Student: The target is an HPF/RaiA family ribosome-associated protein from Pseudomonadota: MQVQTNTDSNIQGRESIAEHVEQVLESTLARFRDRITRVEVHLSDVNAGKGGDDDKKAVMEVRPAGAAPTVVSATAGNLRDAIKGAAAKLVSALEHSLGKQSNHHRGPPAPSDPVADVGDEDVGIDAPR

The starting design is a 63-residue minibinder: SNSDDDERRNKRIVRLIIRLLQRRAREGGGASARFQRHFNQLIFYAQMGDYRQAIRFYLRNFA

Computed backbone of the complex, before any changes:
């Protein structure tokens, strides 16, 4: 899995930060390695001089095999927390997106079940006699 | 809690330190290579949220 990290010009320690991002994503995305070849990361310092607290932002984009790109972002008061937050959102989005794809690998389903399949059971509405 | 208050206070202190050092660099007609290396290391600590380390580094290298 390839991780490309880009930073705004006002972010220092680009190489050390890129290594940190790679370590976080290799661990966090380990179960998706067969579906992901590349993750693009952009780190920015949004309006840092204006006294705001959540002034660091991480954006992560991944293009899973056979699926649309997934893009997430997080903001925090420092880059460590922004990166962690974005990575967590990326995992959740991939679980949702790729879980739906796994369901499509089943054999042809029966025609959609009519609501009457639930009608054989008396739901709790009719339980009391 | 007291530790959350300490962290917020340390973040504010680090912000003030950075603004002070940027002003000194502008008013001093530029900055030496040593000053710039130390300033960049301080900025790295601040960006990662390591505010106590940033303050200690400032006191050791700029005071």
């Amino acid at each position: 899995m390839q991780v490309q990290t880009n930073t705004d010009s006002n972010i220092q320690g680009r190489e050390s930060i890129a290594e940190h991002v790679e370590q976080v994503l290799e661990s966090t995305l380990a179960r998706f390695r067969d579906r992901i070849t590349r993750v693009e990361v952009h780190l920015s310092d949004v309006n840092a001089g204006k006294g705001g607290d959540d002034d660091k932002k991480a954006v992560m984009e991944v293009r899973p095999a056979g699926a649309a790109p997934t893009v997430v972002s997080a903001t925090a008061g420092n880059l460590r927390d922004a990166i962690k937050g974005a990575a967590a959102k990326l995992v959740s989005a991939l679980e949702h997106s790729l879980g739906k794809q796994s369901n499509h690998h089943r054999g042809p389903p029966a025609p959609s079940d009519p609501v009457a399949d639930v009608g054989d059971e008396d739901v709790g509405i009719d339980a009391p006699r | 809690s007291n530790s959350d208050d300490d962290e917020r206070r340390n973040k504010r202190i680090v912000r003030l330190i950075i603004r002070l050092l940027q002003r000194r660099a502008r008013e001093g007609g530029g900055a030496s290579a040593r000053f710039q290396r130390h300033f960049n290391q301080l900025i790295f600590y601040a960006q990662m949220g390591d505010y106590r380390q940033a303050i200690r580094f400032y006191l050791r290298n700029f005071a």

Where do they meet?

Tutor: The binder's second helix lies against the target's loop residues Ile11 and Gln12 and helical residues Ser16, Ile17, His20, Leu79 and Arg80. All structures and changes in binding here are computed, with no measurement to confirm them.

Student: What does round one's mutation, binder glutamine 47 to serine, do?

Tutor: Gln47, in the second helix, rests on target Ile11, Gln12 and Leu79 and hydrogen-bonds to the Gln12 and Leu79 backbones. Predicted affinity falls sharply, and no reliable pose emerges. Serine is probably too short to fill this spot.

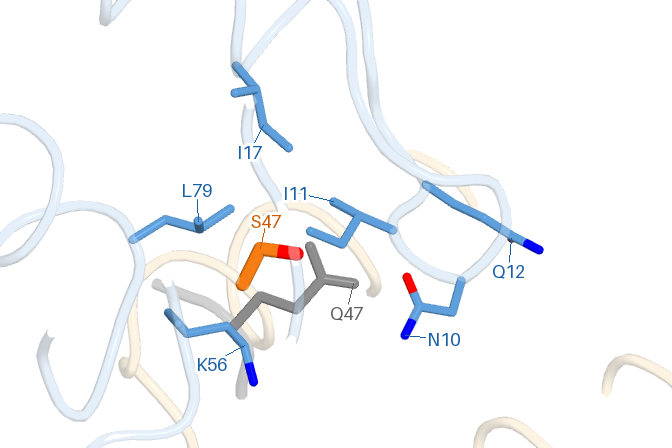
Glutamine 47 to serine near target Ile11, Gln12 and Leu79, with the old side chain gray, the new orange and the target blue. These views use one predicted model apiece and draw its polar contacts as dashes; the description keeps to bonds found in a majority of the models.

Student: What about glutamine 47 to aspartate, with tyrosine 51 to glutamine?

Tutor: Gln47 has those same contacts, while Tyr51, in the third helix, hydrogen-bonds to the target's Gly77 backbone. Predicted affinity decreases and the pose is uncertain. A charge beside hydrophobic residues may be costly, but either mutation could be responsible.

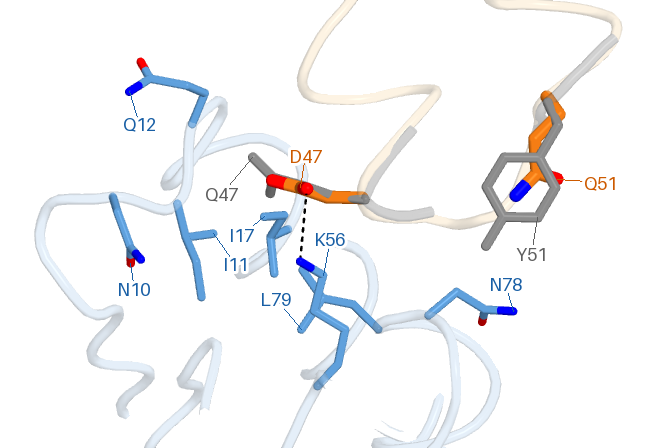
Glutamine 47 to aspartate and tyrosine 51 to glutamine, near target Gln12, Asn78 and Leu79.

Student: And arginine 15 to lysine, with glutamine 47 to methionine?

Tutor: Arg15, in the first helix, forms a salt bridge with target Asp53, and Gln47 sits as before. Predicted affinity falls steeply, with no dependable pose. Lysine keeps the charge whereas methionine loses the amide, so I suspect position 47, without proof.

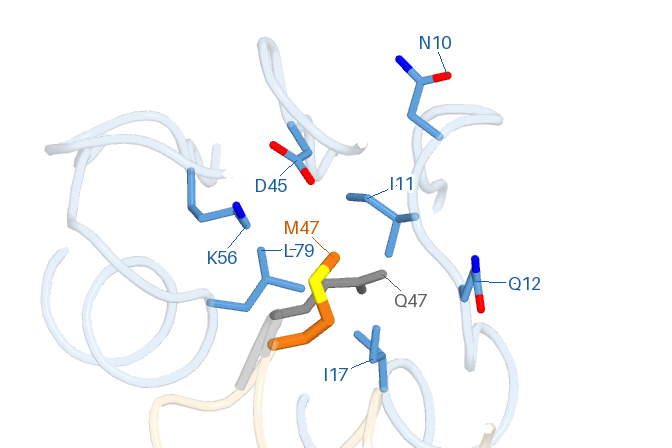
Glutamine 47 to methionine near target Ile11, Gln12 and Leu79.

Student: How does isoleucine 43 to glycine fare?

Tutor: Ile43, in the second helix, leans on target Gln12. Predicted affinity rises, making this the best design so far. Glycine hardly reaches Gln12. Binder Gln47 loses its bond to that residue's backbone but gains target Ile17, and binder Met48 gains target Leu79. Removing bulk may let the helix settle closer.

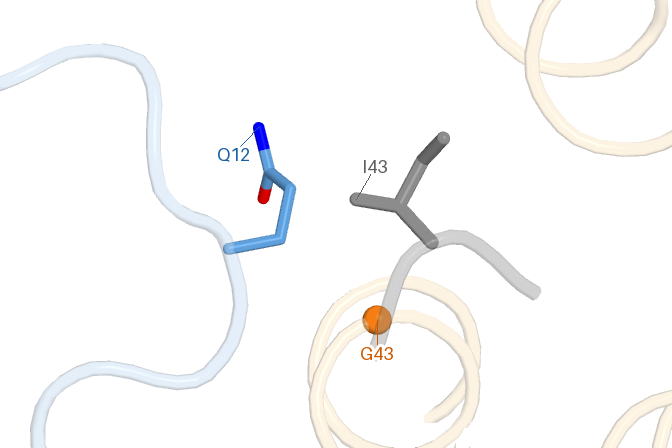
Isoleucine 43 to glycine beside target Gln12.

Student: Building on that, phenylalanine 44 to lysine?

Tutor: Phe44, next along the helix, covers target Ser16 and Ile17. There is a large fall in predicted affinity, and the binder's placement becomes unclear. A flexible, charged chain probably covers Ile17 poorly.

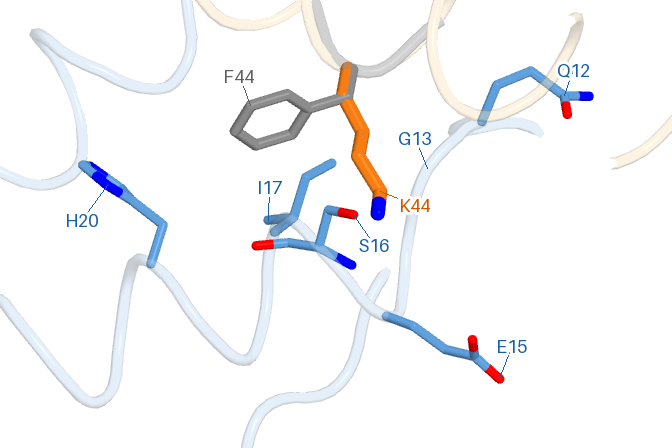
Phenylalanine 44 to lysine, overlaid on the earlier pose, near target Ser16, Ile17 and His20.

Student: Arginine 15 to threonine, with phenylalanine 39 to alanine?

Tutor: Arg15 now has no stable partner, while Phe39, in the second helix, lies against target Gln12. Predicted affinity decreases greatly. Neither replacement keeps hold of the target, though binder Gln22 gains a hydrogen bond to Gln12. Lost packing at 39 is a plausible but unisolated cause.

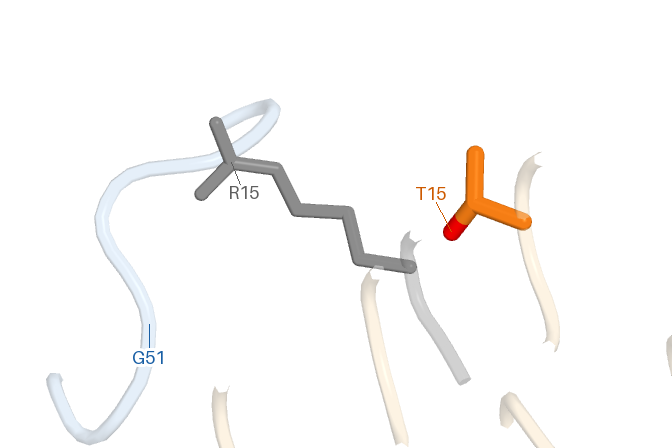
Arginine 15 to threonine near target Gly51.

Student: What if phenylalanine 44 goes to alanine?

Tutor: That removes the ring over target Ser16 and Ile17. Predicted affinity falls a long way, leaving no convincing pose. Together with lysine, this suggests the patch needs a broad hydrophobic surface.

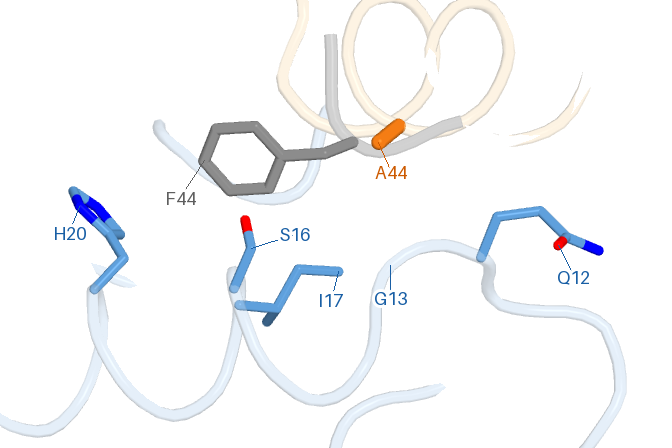
Phenylalanine 44 to alanine near target Ser16, Ile17 and His20.

Student: Glycine 43 to histidine, with glutamine 47 to isoleucine?

Tutor: Gly43 only grazes target Gln12, and Gln47 touches target Ile11, Ile17 and Leu79. Predicted affinity falls. His43 meets Ile11 and Gln12, and Ile47 trades Ile17 for target Lys56, while binder Met48 loses Ile17 and Leu79. Either mutation might shift the helix.

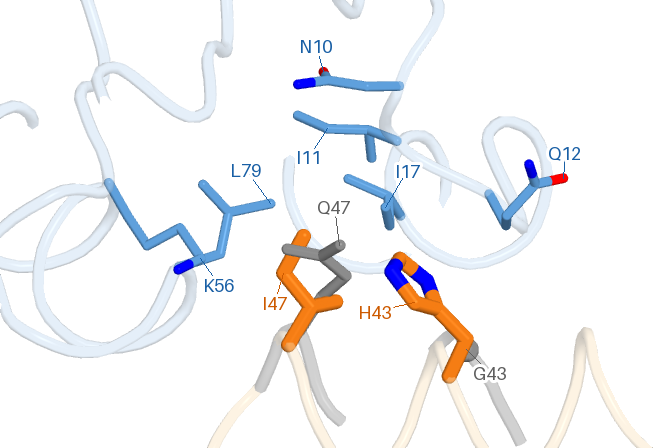
Glutamine 47 to isoleucine and glycine 43 to histidine, near target Ile11, Gln12, Lys56 and Leu79.

Student: And glutamine 47 to asparagine?

Tutor: Gln47 sits among target Ile11, Ile17 and Leu79, bonded backbone to backbone with Leu79. Predicted affinity increases, and this becomes the best design so far. Asn47 gives up Ile11, keeps the rest and hydrogen-bonds to the target's Gln12 backbone. Binder Lys11 gains a salt bridge to target Asp55, while binder Asn40 and Met48 gain hydrogen bonds to target Gln12 and Arg80, respectively. The shorter amide seems to suit the spacing.

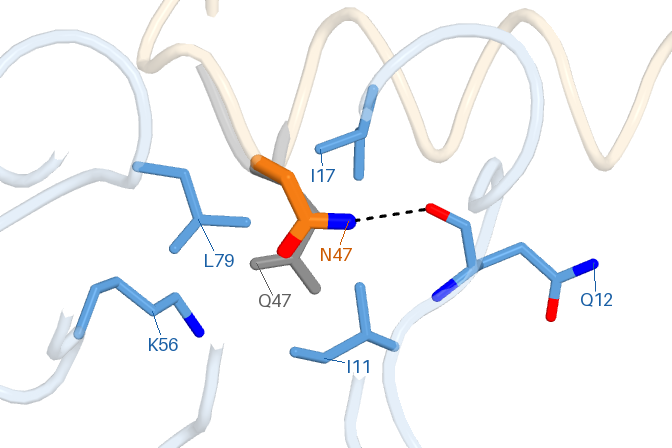
Glutamine 47 to asparagine near target Gln12, Ile17 and Leu79.

Student: With Asn47 kept, glycine 43 to threonine?

Tutor: Gly43 still just brushes target Gln12. Predicted affinity decreases sharply, and the pose is unresolved. A branched side chain may crowd the target's loop.

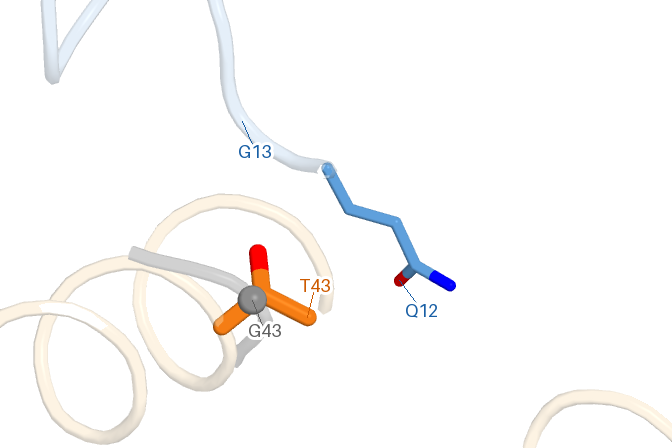
Glycine 43 to threonine near target Gln12 and Gly13.

Student: Glycine 43 to asparagine?

Tutor: Replacing that same glancing contact, it makes predicted affinity fall steeply. Asn43 presses on target Gln12, but binder Leu-sized and polar neighbors pay for it: Phe39 and Asn40 lose Gln12, and Lys11 loses target Asp55. The side chain seems to displace more useful contacts.

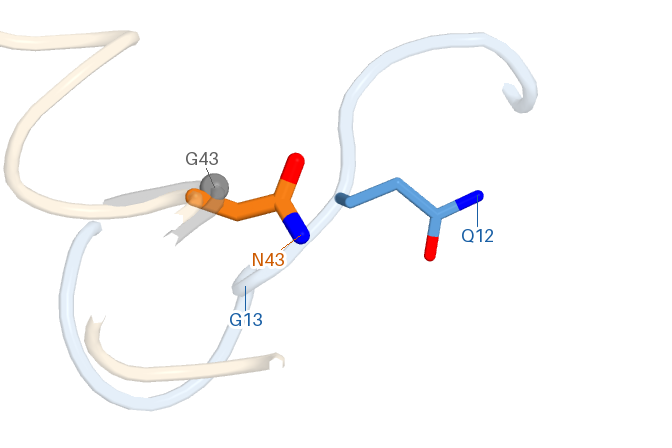
Glycine 43 to asparagine near target Gln12 and Gly13.

Student: Asparagine 47 and methionine 48, both to serine?

Tutor: Asn47 links the target's Gln12 and Leu79 backbones, and Met48 lies on target Ile17, His20 and Arg80. Predicted affinity falls heavily, with no trustworthy pose. Shortening both probably hollows out the interface.

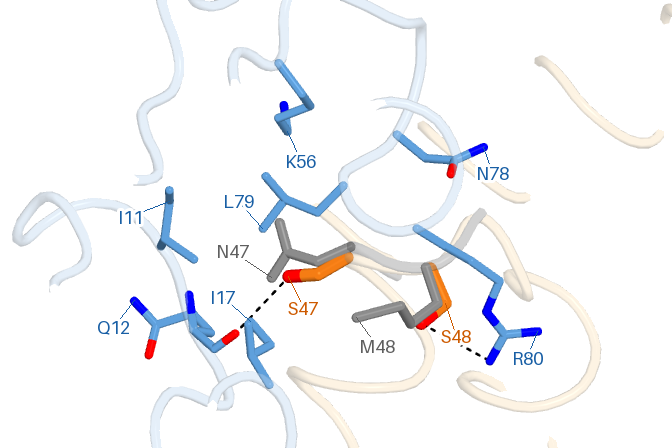
Asparagine 47 and methionine 48 to serine, near target Gln12, Ile17, Leu79 and Arg80.

Student: Methionine 48 to tyrosine?

Tutor: Besides that packing, Met48 has a backbone hydrogen bond to target Arg80. The decrease in predicted affinity is large. Tyr48 adds target Leu79 and Ile83 and hydrogen-bonds to His20, yet the Arg80 bond goes, as does binder Asn40's bond to target Gln12. The rigid ring may fit worse despite touching more.

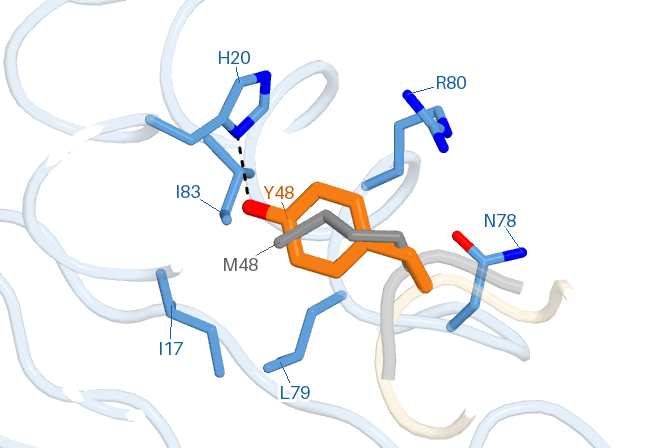
Methionine 48 to tyrosine near target Ile17, His20, Arg80 and Ile83.

Student: Glycine 43 to arginine?

Tutor: Glycine leaves the space beside target Gln12 open. With arginine, predicted affinity falls sharply and no clear pose remains. Branched, polar or charged, side chains here appear to get in the way.

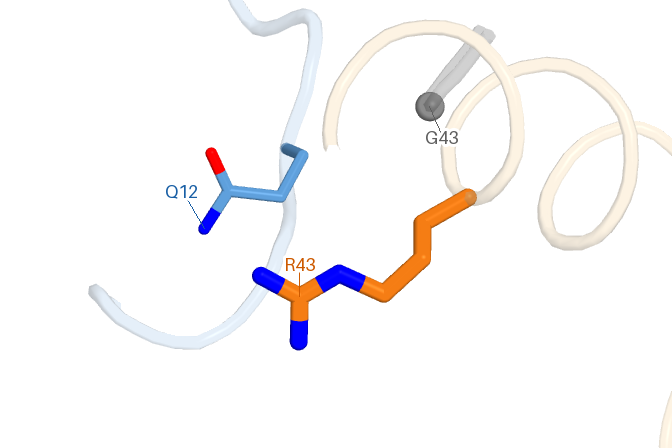
Glycine 43 to arginine beside target Gln12.

Student: Isoleucine 18 to valine, with phenylalanine 39 to leucine?

Tutor: Ile18, in the first helix, has no lasting target contact, and Phe39 rests on target Gln12. Predicted affinity rises, so both enter the best design so far. Leu39 keeps that packing, Val18 skims Gln12, and binder Gln22 gains a hydrogen bond to it. Trimming may give Gln12 room, though neither mutation can be credited alone.

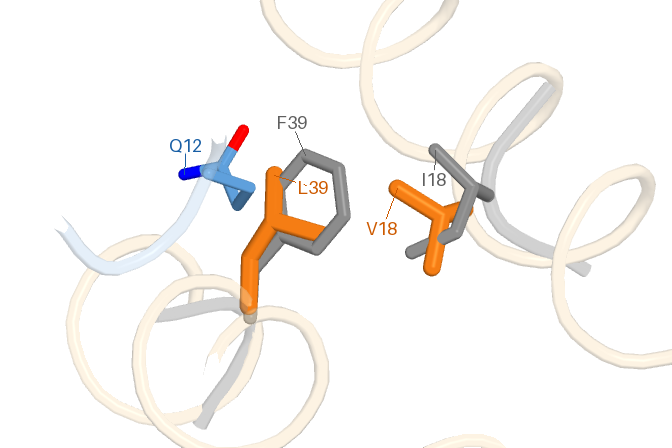
Phenylalanine 39 to leucine and isoleucine 18 to valine, around target Gln12.

Student: Aspartate 5 to glutamate, with glutamine 22 to glutamate?

Tutor: Both are in the first helix, where Asp5 has no regular partner and Gln22 bonds to target Gln12. Predicted affinity decreases greatly. Glu5 stays uninvolved and Glu22 still bonds to Gln12, but binder Asn40 loses Gln12 and Phe44 loses target His20. The new charge may disturb this arrangement.

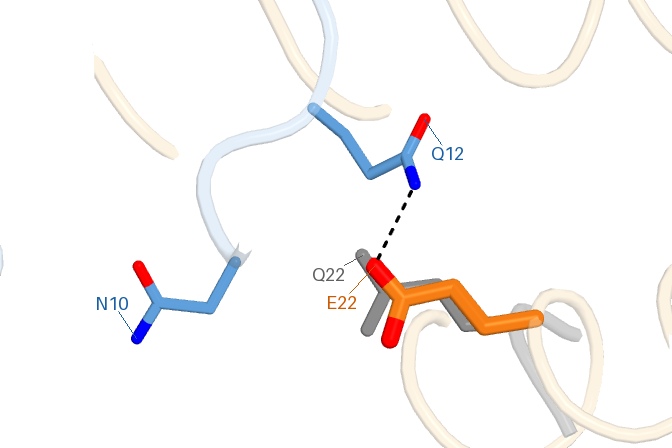
Glutamine 22 to glutamate near target Asn10 and Gln12.

Student: Lysine 11 to glutamate, with arginine 19 to histidine?

Tutor: From the first helix, Lys11 pairs with target Asp55 and bonds to the Gly52 and Gly77 backbones, while Arg19 bonds to the target's Gly49 backbone. Predicted affinity falls steeply. Glu11 scarcely reaches target Gly51, His19 loses contact, and binder Met48 loses its bond to target Arg80. Long, positive side chains likely suit these backbone oxygens and Asp55 better.

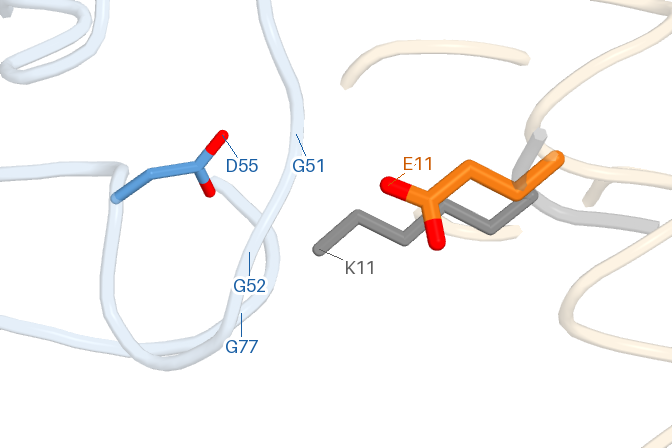
Lysine 11 to glutamate near target Gly52, Asp55 and Gly77.

Student: What about glutamine 22 to glutamate alone?

Tutor: Gln22 hydrogen-bonds to target Gln12. Predicted affinity again falls sharply, so this mutation suffices without Glu5. Here Glu22 only grazes Gln12, and binder Asn40 again loses its bond there. A neutral amide, able to donate as well as accept hydrogen bonds, seems preferable.

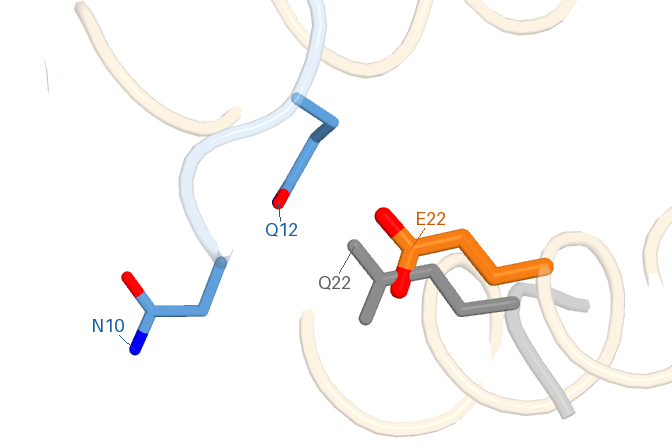
Glutamine 22 to glutamate alone, near target Asn10 and Gln12.

Student: And phenylalanine 44 to tyrosine?

Tutor: Phe44 now covers target Ser16, Ile17 and His20. Predicted affinity is essentially unchanged, and phenylalanine stays. Tyr44 loses His20 but keeps the others, suggesting that the ring is what matters.

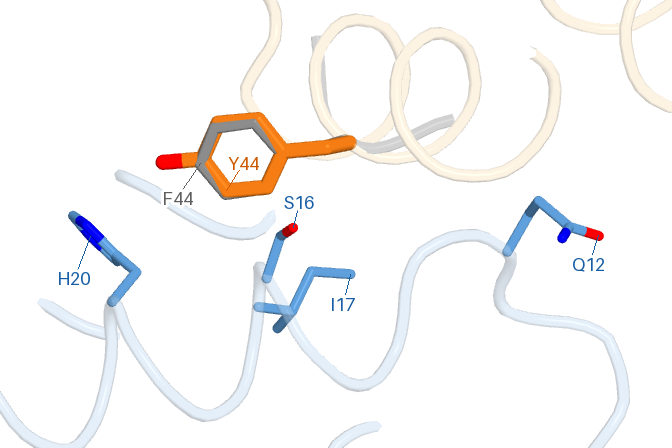
Phenylalanine 44 to tyrosine near target Ser16, Ile17 and His20.

Student: Which design is best overall?

Tutor: The one carrying Val18, Leu39, Gly43 and Asn47, with a confidently modelled interface and predicted affinity far above the start: SNSDDDERRNKRIVRLIVRLLQRRAREGGGASARFQRHLNQLGFYANMGDYRQAIRFYLRNFA

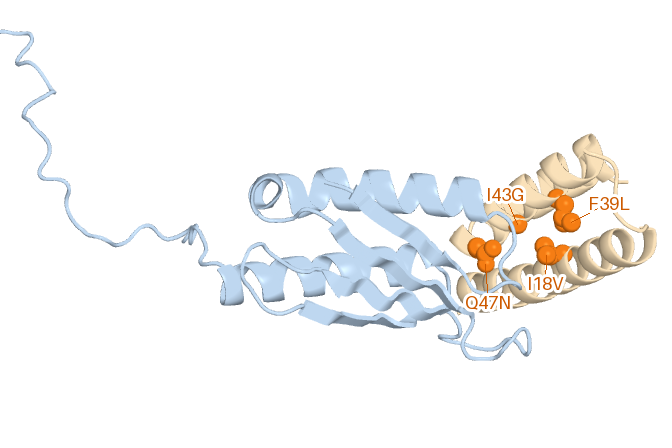
The final complex, target pale blue and binder pale orange, with changed side chains as orange spheres.

Student: So what does this target want?

Tutor: The predictions favor an aromatic ring at binder position 44 over target Ser16 and Ile17, a short amide at 47 between target Gln12 and Leu79, flexible methionine at 48, and glycine at 43. Around target Gln12, they favor binder Gln22 and Asn40, with Val18 and Leu39 as a pair. Binder Lys11 and Arg19 appear to suit the target's glycine-rich loop. Binder Arg15 and Asp50 form salt bridges with target Asp55 and Arg80, though their individual worth is untested.

The predictions argue against side chains at 43, losing the ring at 44, serine at 47, tyrosine at 48, and negative charge at 22 or, probably, 11.